# Designing a minibinder against an ester cyclase

Target, an Actinomycetota ester cyclase or possibly one domain of it: MEDTRAEDVMRAMVTMFASGDPSLATDFVDESYLDHQGLGEGPLRGVHGFAFVVRTNFASYRDLDVRIEDLFASGDRVVARITWQGHRINGEYVVRRTIDILRIENGRAVEHWGAAS

Starting binder, 72 residues long: MTVEEVLEELRKAKDIEEAMAILKRNKNLLSELLKRSPEFFEILAEVLGGYDVVYDEETGKYVVVEVERRRR

This is the structural model for those sequences.
């Protein structure tokens, strides 16, 4: 797998998080997808699980900004350093920094791990 | 480097940028690091600390606080 392709999958997934619109998920997320992190409550699965995380995370902010700060691929893995910031619905301004890792098969994400502050 | 050595370097990382650099130069170990999932991600979470905004009930205002980090 080319490094450019794996990076494109990560960018597409971040784009969906930034917009709250998971409509690209069928093109970039595999039906076998396993998100080990989920919403912090345990694994979420499939395109549906991914879409749920996208919409739920977006809905928790009034003005979410998501930025990939750094990105690299290695084999079928891609790693991103991401900054998430905005005002929560209650008015609290938050900055979260994450490292997110995807495993890619056939141009689609099949597995996700993440760490957050 | 070994997985154990990478984990130790990550524990000493001063910030998320250094943690990312450590991962980049050891990217051939990513699969093995991921098999250490609980420990690896716990270490990353500690390094990823930073600033947060919290509500201070005593003043009634939102304040910026530094989240505790290893080796700042």
């Amino acid at each position: 797998m080319e490094d450019t392709r794996a990076e494109d999958v990560m960018r597409a997934m971040v784009t969906m998080f930034a917009s709250g619109d998971p409509s690209l998920a069928t093109d970039f997320v595999d039906e076998s997808y396993l998100d080990h992190q989920g919403l912090g409550e345990g694994p979420l699965r499939g395109v549906h699980g991914f879409a749920f995380v996208v919409r739920t995370n977006f809905a928790s902010y009034r003005d979410l900004d998501v930025r990939i700060e750094d990105l690299f691929a290695s084999g079928d893995r891609v790693v991103a350093r991401i900054t998430w910031q905005g005002h929560r619905i209650n008015g609290e301004y938050v900055v979260r920094r994450t490292i997110d890792i995807l495993r890619i098969e056939n141009g689609r994400a099949v597995e996700h791990w993440g760490a957050a502050s | 480097m070994t997985v154990e050595e990478v984990l130790e370097e990550l524990r000493k990382a001063k910030d998320i940028e250094e943690a990312m650099a450590i991962l980049k130069r050891n990217k051939n170990l990513l699969s093995e690091l991921l098999k250490r999932s609980p420990e690896f991600f716990e270490i990353l979470a500690e390094v990823l600390g930073g600033y947060d905004v919290v509500y201070d009930e005593e003043t009634g205002k939102y304040v910026v606080v530094e989240v505790e980090r290893r080796r700042r």

The site lies mainly on the target's strands, where nonpolar F72, V79, I99, I101 and W113 are bordered by charged D70, R77, R81 and R97. The binder covers it with helices 2 and 3. Every structure and mutation effect here comes from prediction, not measurement.

## 1. K24R+D52N+V54L

Binder K24 pairs with target D70 and touches F72, while strand residues D52 and V54 lack stable contacts. What does K24R+D52N+V54L do?

The modelled interaction is essentially unchanged, and the starting design remains the current lead. Arginine keeps the positive charge and the same partners.

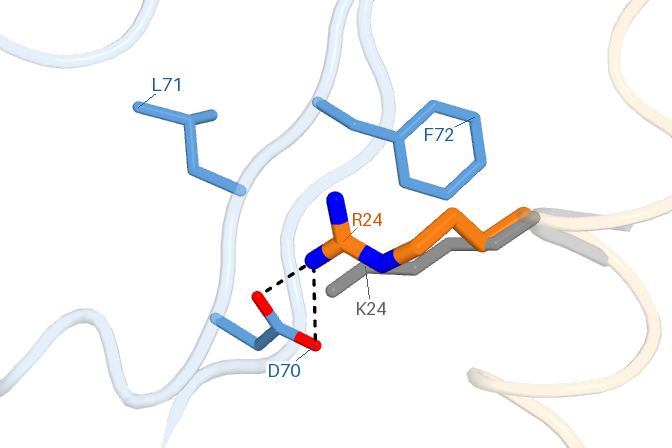
K24R near target D70 and F72, with the old side chain gray, the new orange and target residues blue. These views use one predicted model apiece and draw its polar contacts as dashes; only those that persist from model to model count as bonds in the text.

## 2. L23F+L30I+L48F

Binder L23 and L30 flank target F72, and binder L48 meets target R97, T98 and A115–S117. How does L23F+L30I+L48F fare?

It is strongly disfavored by the calculation. The binder shifts: F23 keeps its partners, I30 trades target V79 for R77, and F48 retains only S117. The rings may crowd the interface, but no mutation is isolated.

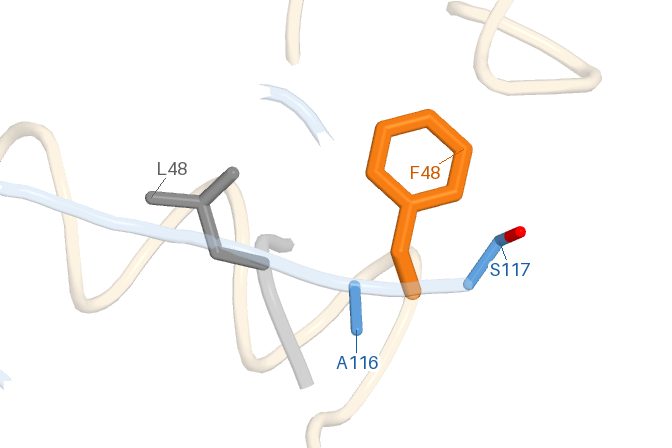
L48F near target A116 and S117, with the old binder overlaid on the new pose.

## 3. M20E+L48W+V54K

Binder M20 nestles among target D70, F72 and V79–R81, L48 reaches the target's C-terminal end, and V54 is free. What follows from M20E+L48W+V54K?

Binding is about as likely, by the model, and the current lead stays. In a shifted pose, E20 pairs with target R81 but nears negative D70, W48 disengages, and K54 pairs with target E92. New salt bridges may offset the losses.

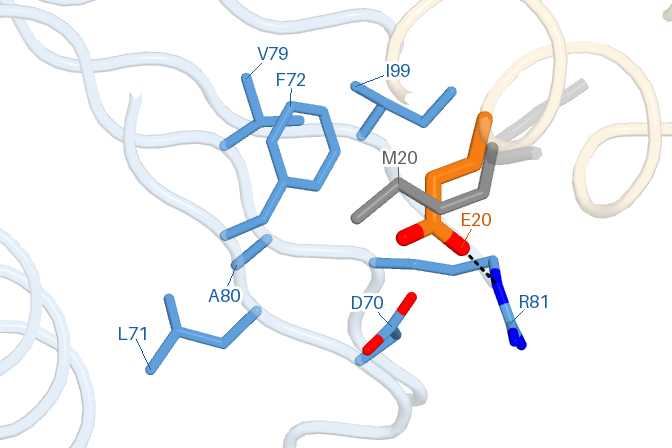
M20E among target D70, F72 and R81.

## 4. L23Y

Binder L23, on helix 2, rests against target F72 and I99. What is the effect of L23Y?

The modelled interaction gets much weaker. No reliable placement emerges, so the new contacts are unknown. Tyrosine may be too large or too polar for this spot.

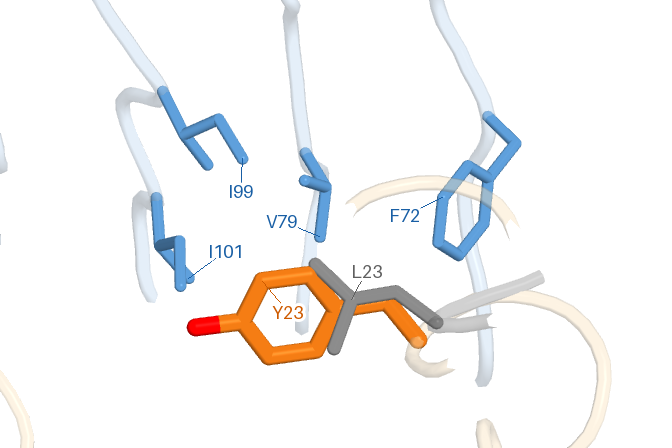
L23Y with target F72, V79, I99 and I101.

## 5. G50W

Binder G50 sits in a loop with no lasting target contact. Does G50W matter?

The calculation is largely indifferent, and the mutation is dropped. Tryptophan reaches target R96 and S117, so extra contact need not bring a gain.

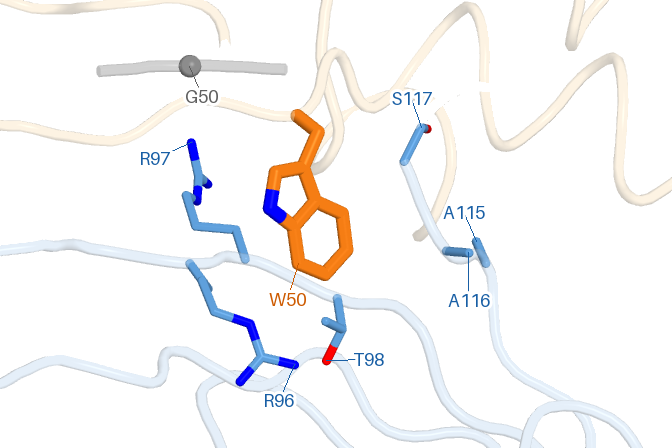
G50W near target R96 and S117, with the old binder overlaid on the new pose.

## 6. D52V

Binder D52, in strand 1, has no regular target partner. What happens with D52V?

This candidate is more likely to bind, by the model, and becomes the current lead. V52 also lacks a partner, but the pose shifts, bringing binder L30 to target R77 and binder L48 away from T98. These contacts do not explain the gain. Valine's preference for strands might, since asparagine brought no gain in candidate 1.

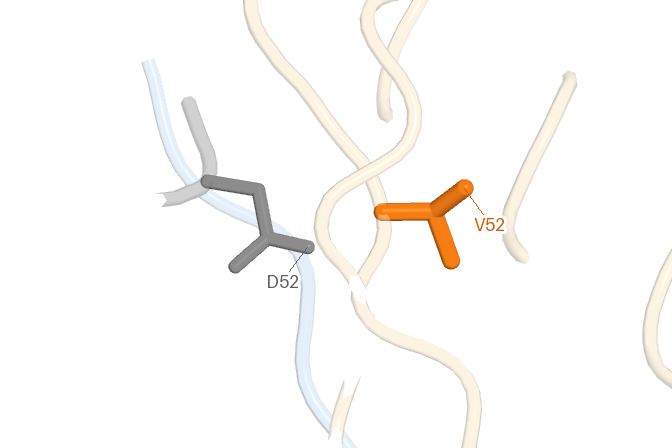
D52V, with the old binder overlaid on the new pose and no target residue close enough to draw.

## 7. L48A

Binder L48, on helix 3, now lies along target A115–S117. How does L48A compare?

It is computed to be unfavorable. Alanine only grazes target R97, A116 and S117, and is probably too short to replace leucine's packing in this pose.

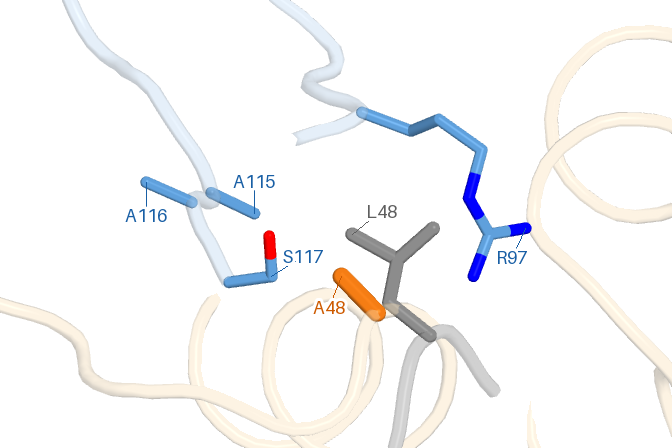
L48A beside target R97 and A115–S117.

## 8. Y62S

Binder Y62, in strand 2, covers a target loop and hydrogen-bonds to its backbone at D35 and L44. What does Y62S change?

The prediction hardly moves, and the current lead keeps tyrosine. Serine merely brushes target G40, suggesting that the extensive loop contacts contribute little.

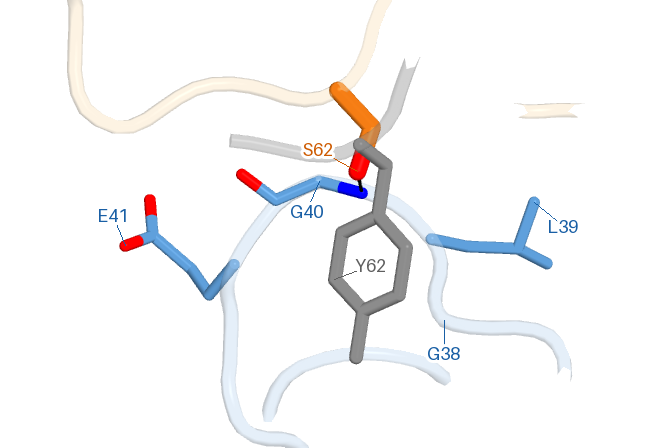
Y62S near target G38–E41, with the old binder overlaid on the new pose.

## 9. L23S+G60S+Y62S

Binder L23 touches target F72 and I99, G60 skims target G42, and Y62 covers that loop. What comes of L23S+G60S+Y62S?

The modelled interaction weakens. S23 scarcely reaches target F72, S60 has no partner, and S62 meets target G42. With Y62S neutral alone, lost packing at position 23 is a plausible but unproven cause.

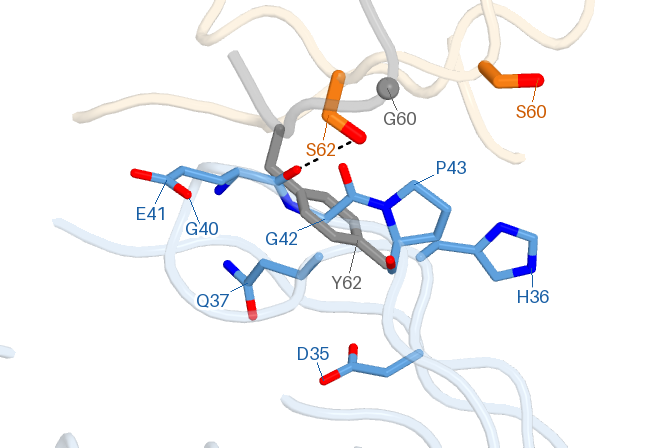
Y62S and G60S near target D35–Q37 and G40–P43.

## 10. M20Q+K24I+Y55T

Binder M20 and K24 both contact target D70 and F72, while binder Y55 touches target P43. How is M20Q+K24I+Y55T judged?

The calculation disfavors it. Q20 hydrogen-bonds to target D70 but leaves F72, V79 and A80. I24 loses the salt bridge, and T55 hydrogen-bonds to target H36. The new bonds apparently cannot repay the losses.

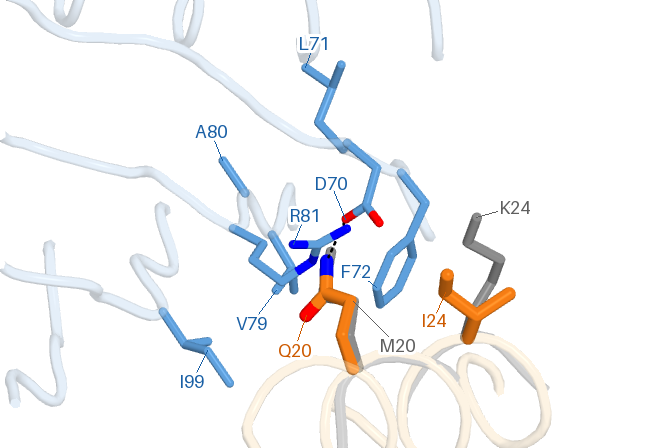
M20Q and K24I near target D70, F72 and R81.

## 11. K24R+F41M+V54L

Binder K24 pairs with target D70, F41 on helix 3 meets target I101, W113 and G114, and V54 is free. Where does K24R+F41M+V54L land?

The modelled interaction gets stronger, and all three mutations join D52V in the current lead. R24 keeps the bridge, M41 lies along target W113–A115, and L54 grazes target H36. Flexible methionine may fit better, as the other two appeared in neutral candidate 1, but the backgrounds differ.

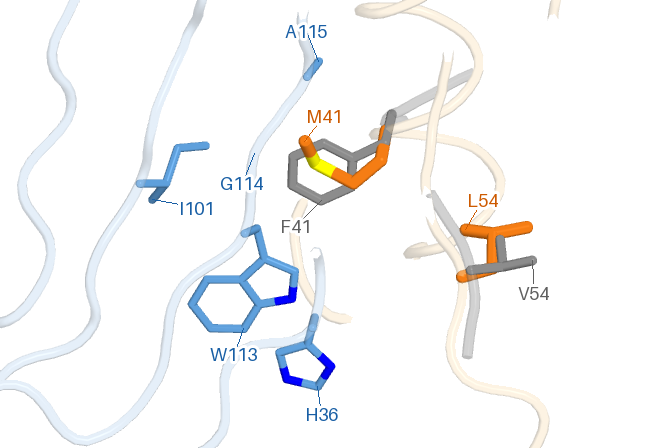
F41M and V54L with target H36, I101 and W113–A115.

## 12. L48A

Binder L48 still contacts target A115–S117. What does L48A do in this background?

Binding again becomes less likely, by the model. Alanine retains only target S117, supporting the idea that leucine's reach helps in this pose.

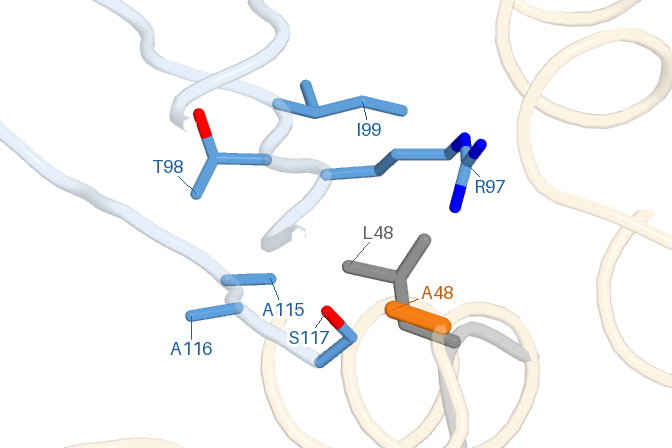
L48A near target R97–I99 and A115–S117.

## 13. E17V+R24F+K27N

On binder helix 2, E17 pairs with target R81 and R97, R24 with target D70, and K27 contacts target F72 and S74. What results from E17V+R24F+K27N?

It is computed to be highly unfavorable. F24 still meets target F72, but V17 and N27 only skim target R81 and F72, respectively. Losing the salt bridges and a hydrogen bond to S74 together probably explains the drop.

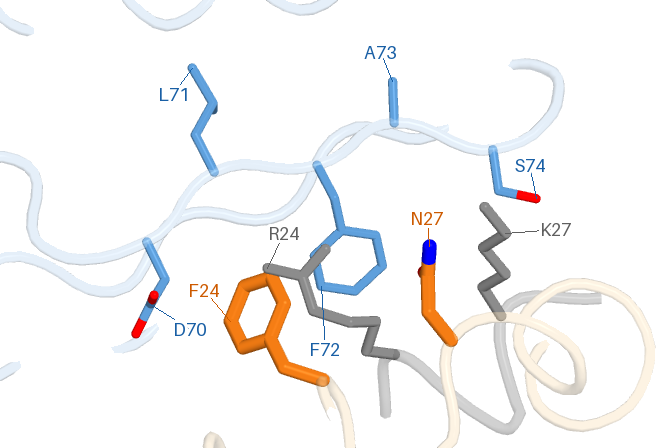
R24F and K27N along target D70–S74.

## 14. L23T+L34K+L44F

Binder L23, L34 and L44 together cover target F72, I99, I101 and W113. What about L23T+L34K+L44F?

This candidate is far less likely to bind, by the model, and has no dependable pose. Adding polarity, charge and bulk at once may disrupt the nonpolar face.

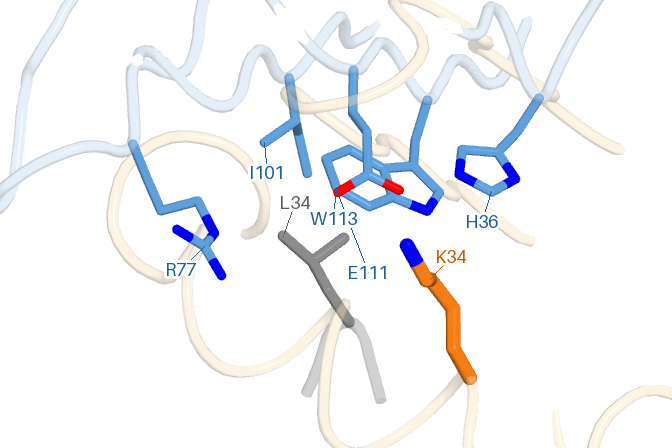
L34K near target R77, I101 and W113, with the variant overlaid on the earlier pose.

## 15. R24V

Binder R24 bridges to target D70 and leans on F72. How does R24V turn out?

It is disfavored by the calculation. Valine keeps the F72 contact but cannot pair with D70, which points to the value of a positive charge here.

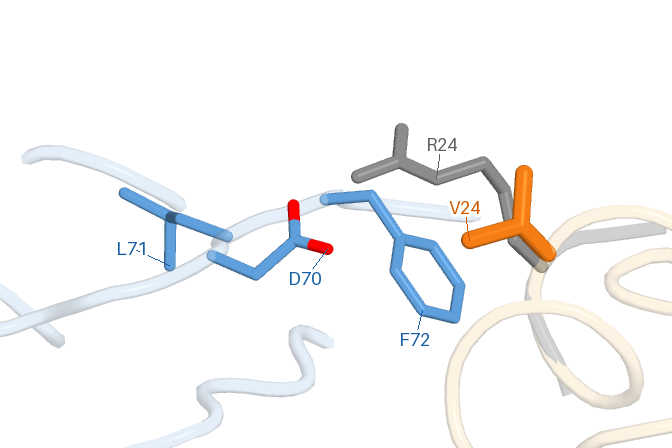
R24V beside target D70 and F72.

## 16. L29K

Binder L29, on helix 2, makes no consistent target contact. Does L29K alter the prediction?

The modelled interaction stays about level, and the mutation is not kept. Lysine finds no partner either, presumably because the position lies outside the interface.

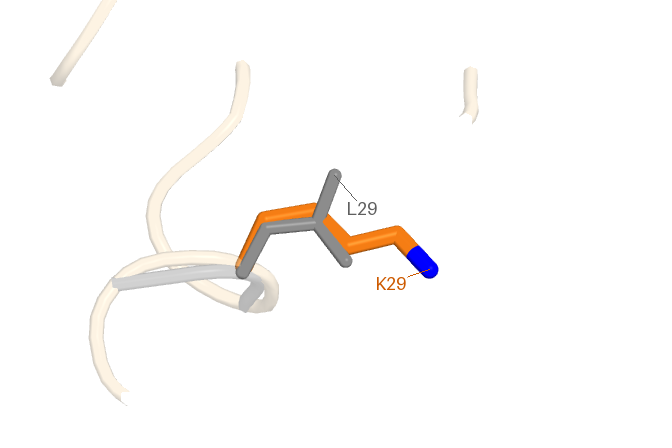
L29K, with no target residue close enough to draw.

## 17. M41L

Binder M41 runs along target W113–A115. What is the result of M41L?

It is computed to be roughly neutral, so methionine stays. Leucine holds only W113, while binder Y55, G60 and K61 gain contacts with target E41 or G42, possibly compensating.

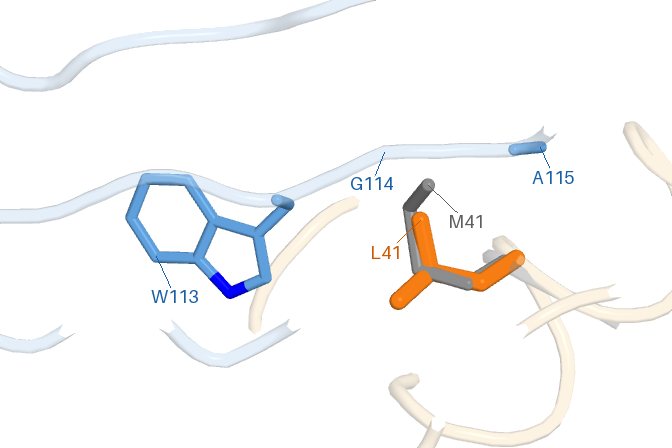
M41L beside target W113–A115.

## 18. E17R+A45L+Y62F

Binder E17 pairs with target R81 and R97, A45 brushes target A115, and Y62 hydrogen-bonds to the target's D35 backbone. How does E17R+A45L+Y62F perform?

The modelled interaction weakens sharply. The binder shifts, R17 approaches positive target R81, L45 presses against target A115 and A116, and F62 leaves the loop. Binder Y51 also loses its backbone hydrogen bond to target A116. Repulsion and crowding are both plausible causes, but cannot be separated.

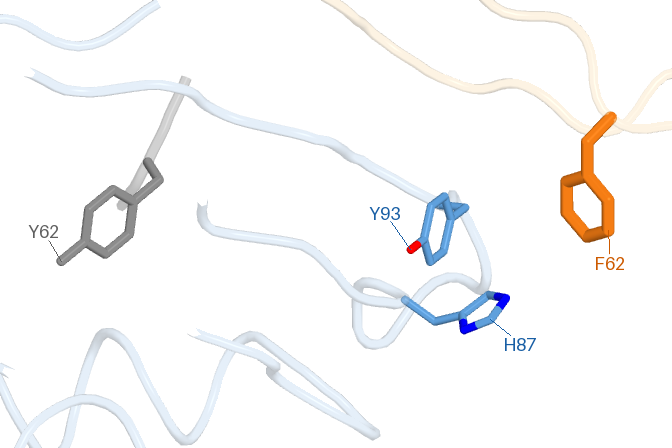
Y62F with target H87 and Y93, the old binder overlaid on the new pose.

## What this target wants

The best design carries K24R+F41M+D52V+V54L. It has a confidently predicted interface and, by the model, is far more likely to bind than the starting design.

Final sequence: MTVEEVLEELRKAKDIEEAMAILRRNKNLLSELLKRSPEFMEILAEVLGGYVVLYDEETGKYVVVEVERRRR

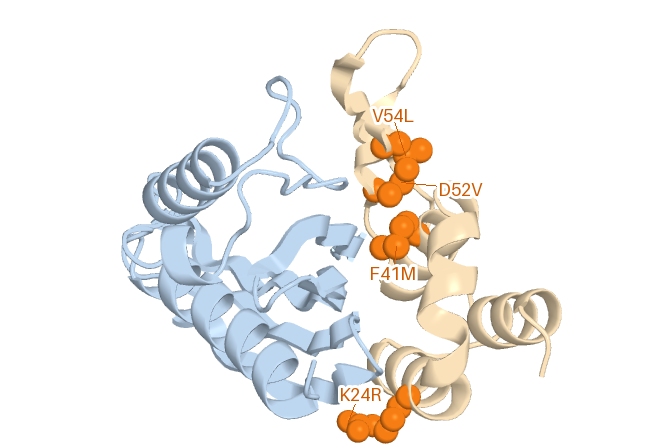
The final complex, with the target pale blue, the binder pale orange and mutated side chains as orange spheres.

The predictions favor a nonpolar face over the target's strands, formed by binder I16, M20, L23, L30, L34, F40, M41, L44 and L48. Leucine looks best at 23, where every replacement appears in a disfavored candidate. Position 48 prefers leucine to alanine, and 41 accepts methionine or leucine.

Around that face, they favor complementary charge: arginine or lysine at binder 24 for target D70, and probably glutamate at 17 for target R81 and R97, along with lysine at 27 near target S74. Valine is favored at binder 52 without touching the target, whereas Y62 appears replaceable despite its broad contact.

The predictions argue against aromatic or polar residues at binder 23, shortening L48, removing the charge at 24 and, less certainly, placing a positive residue beside target R81.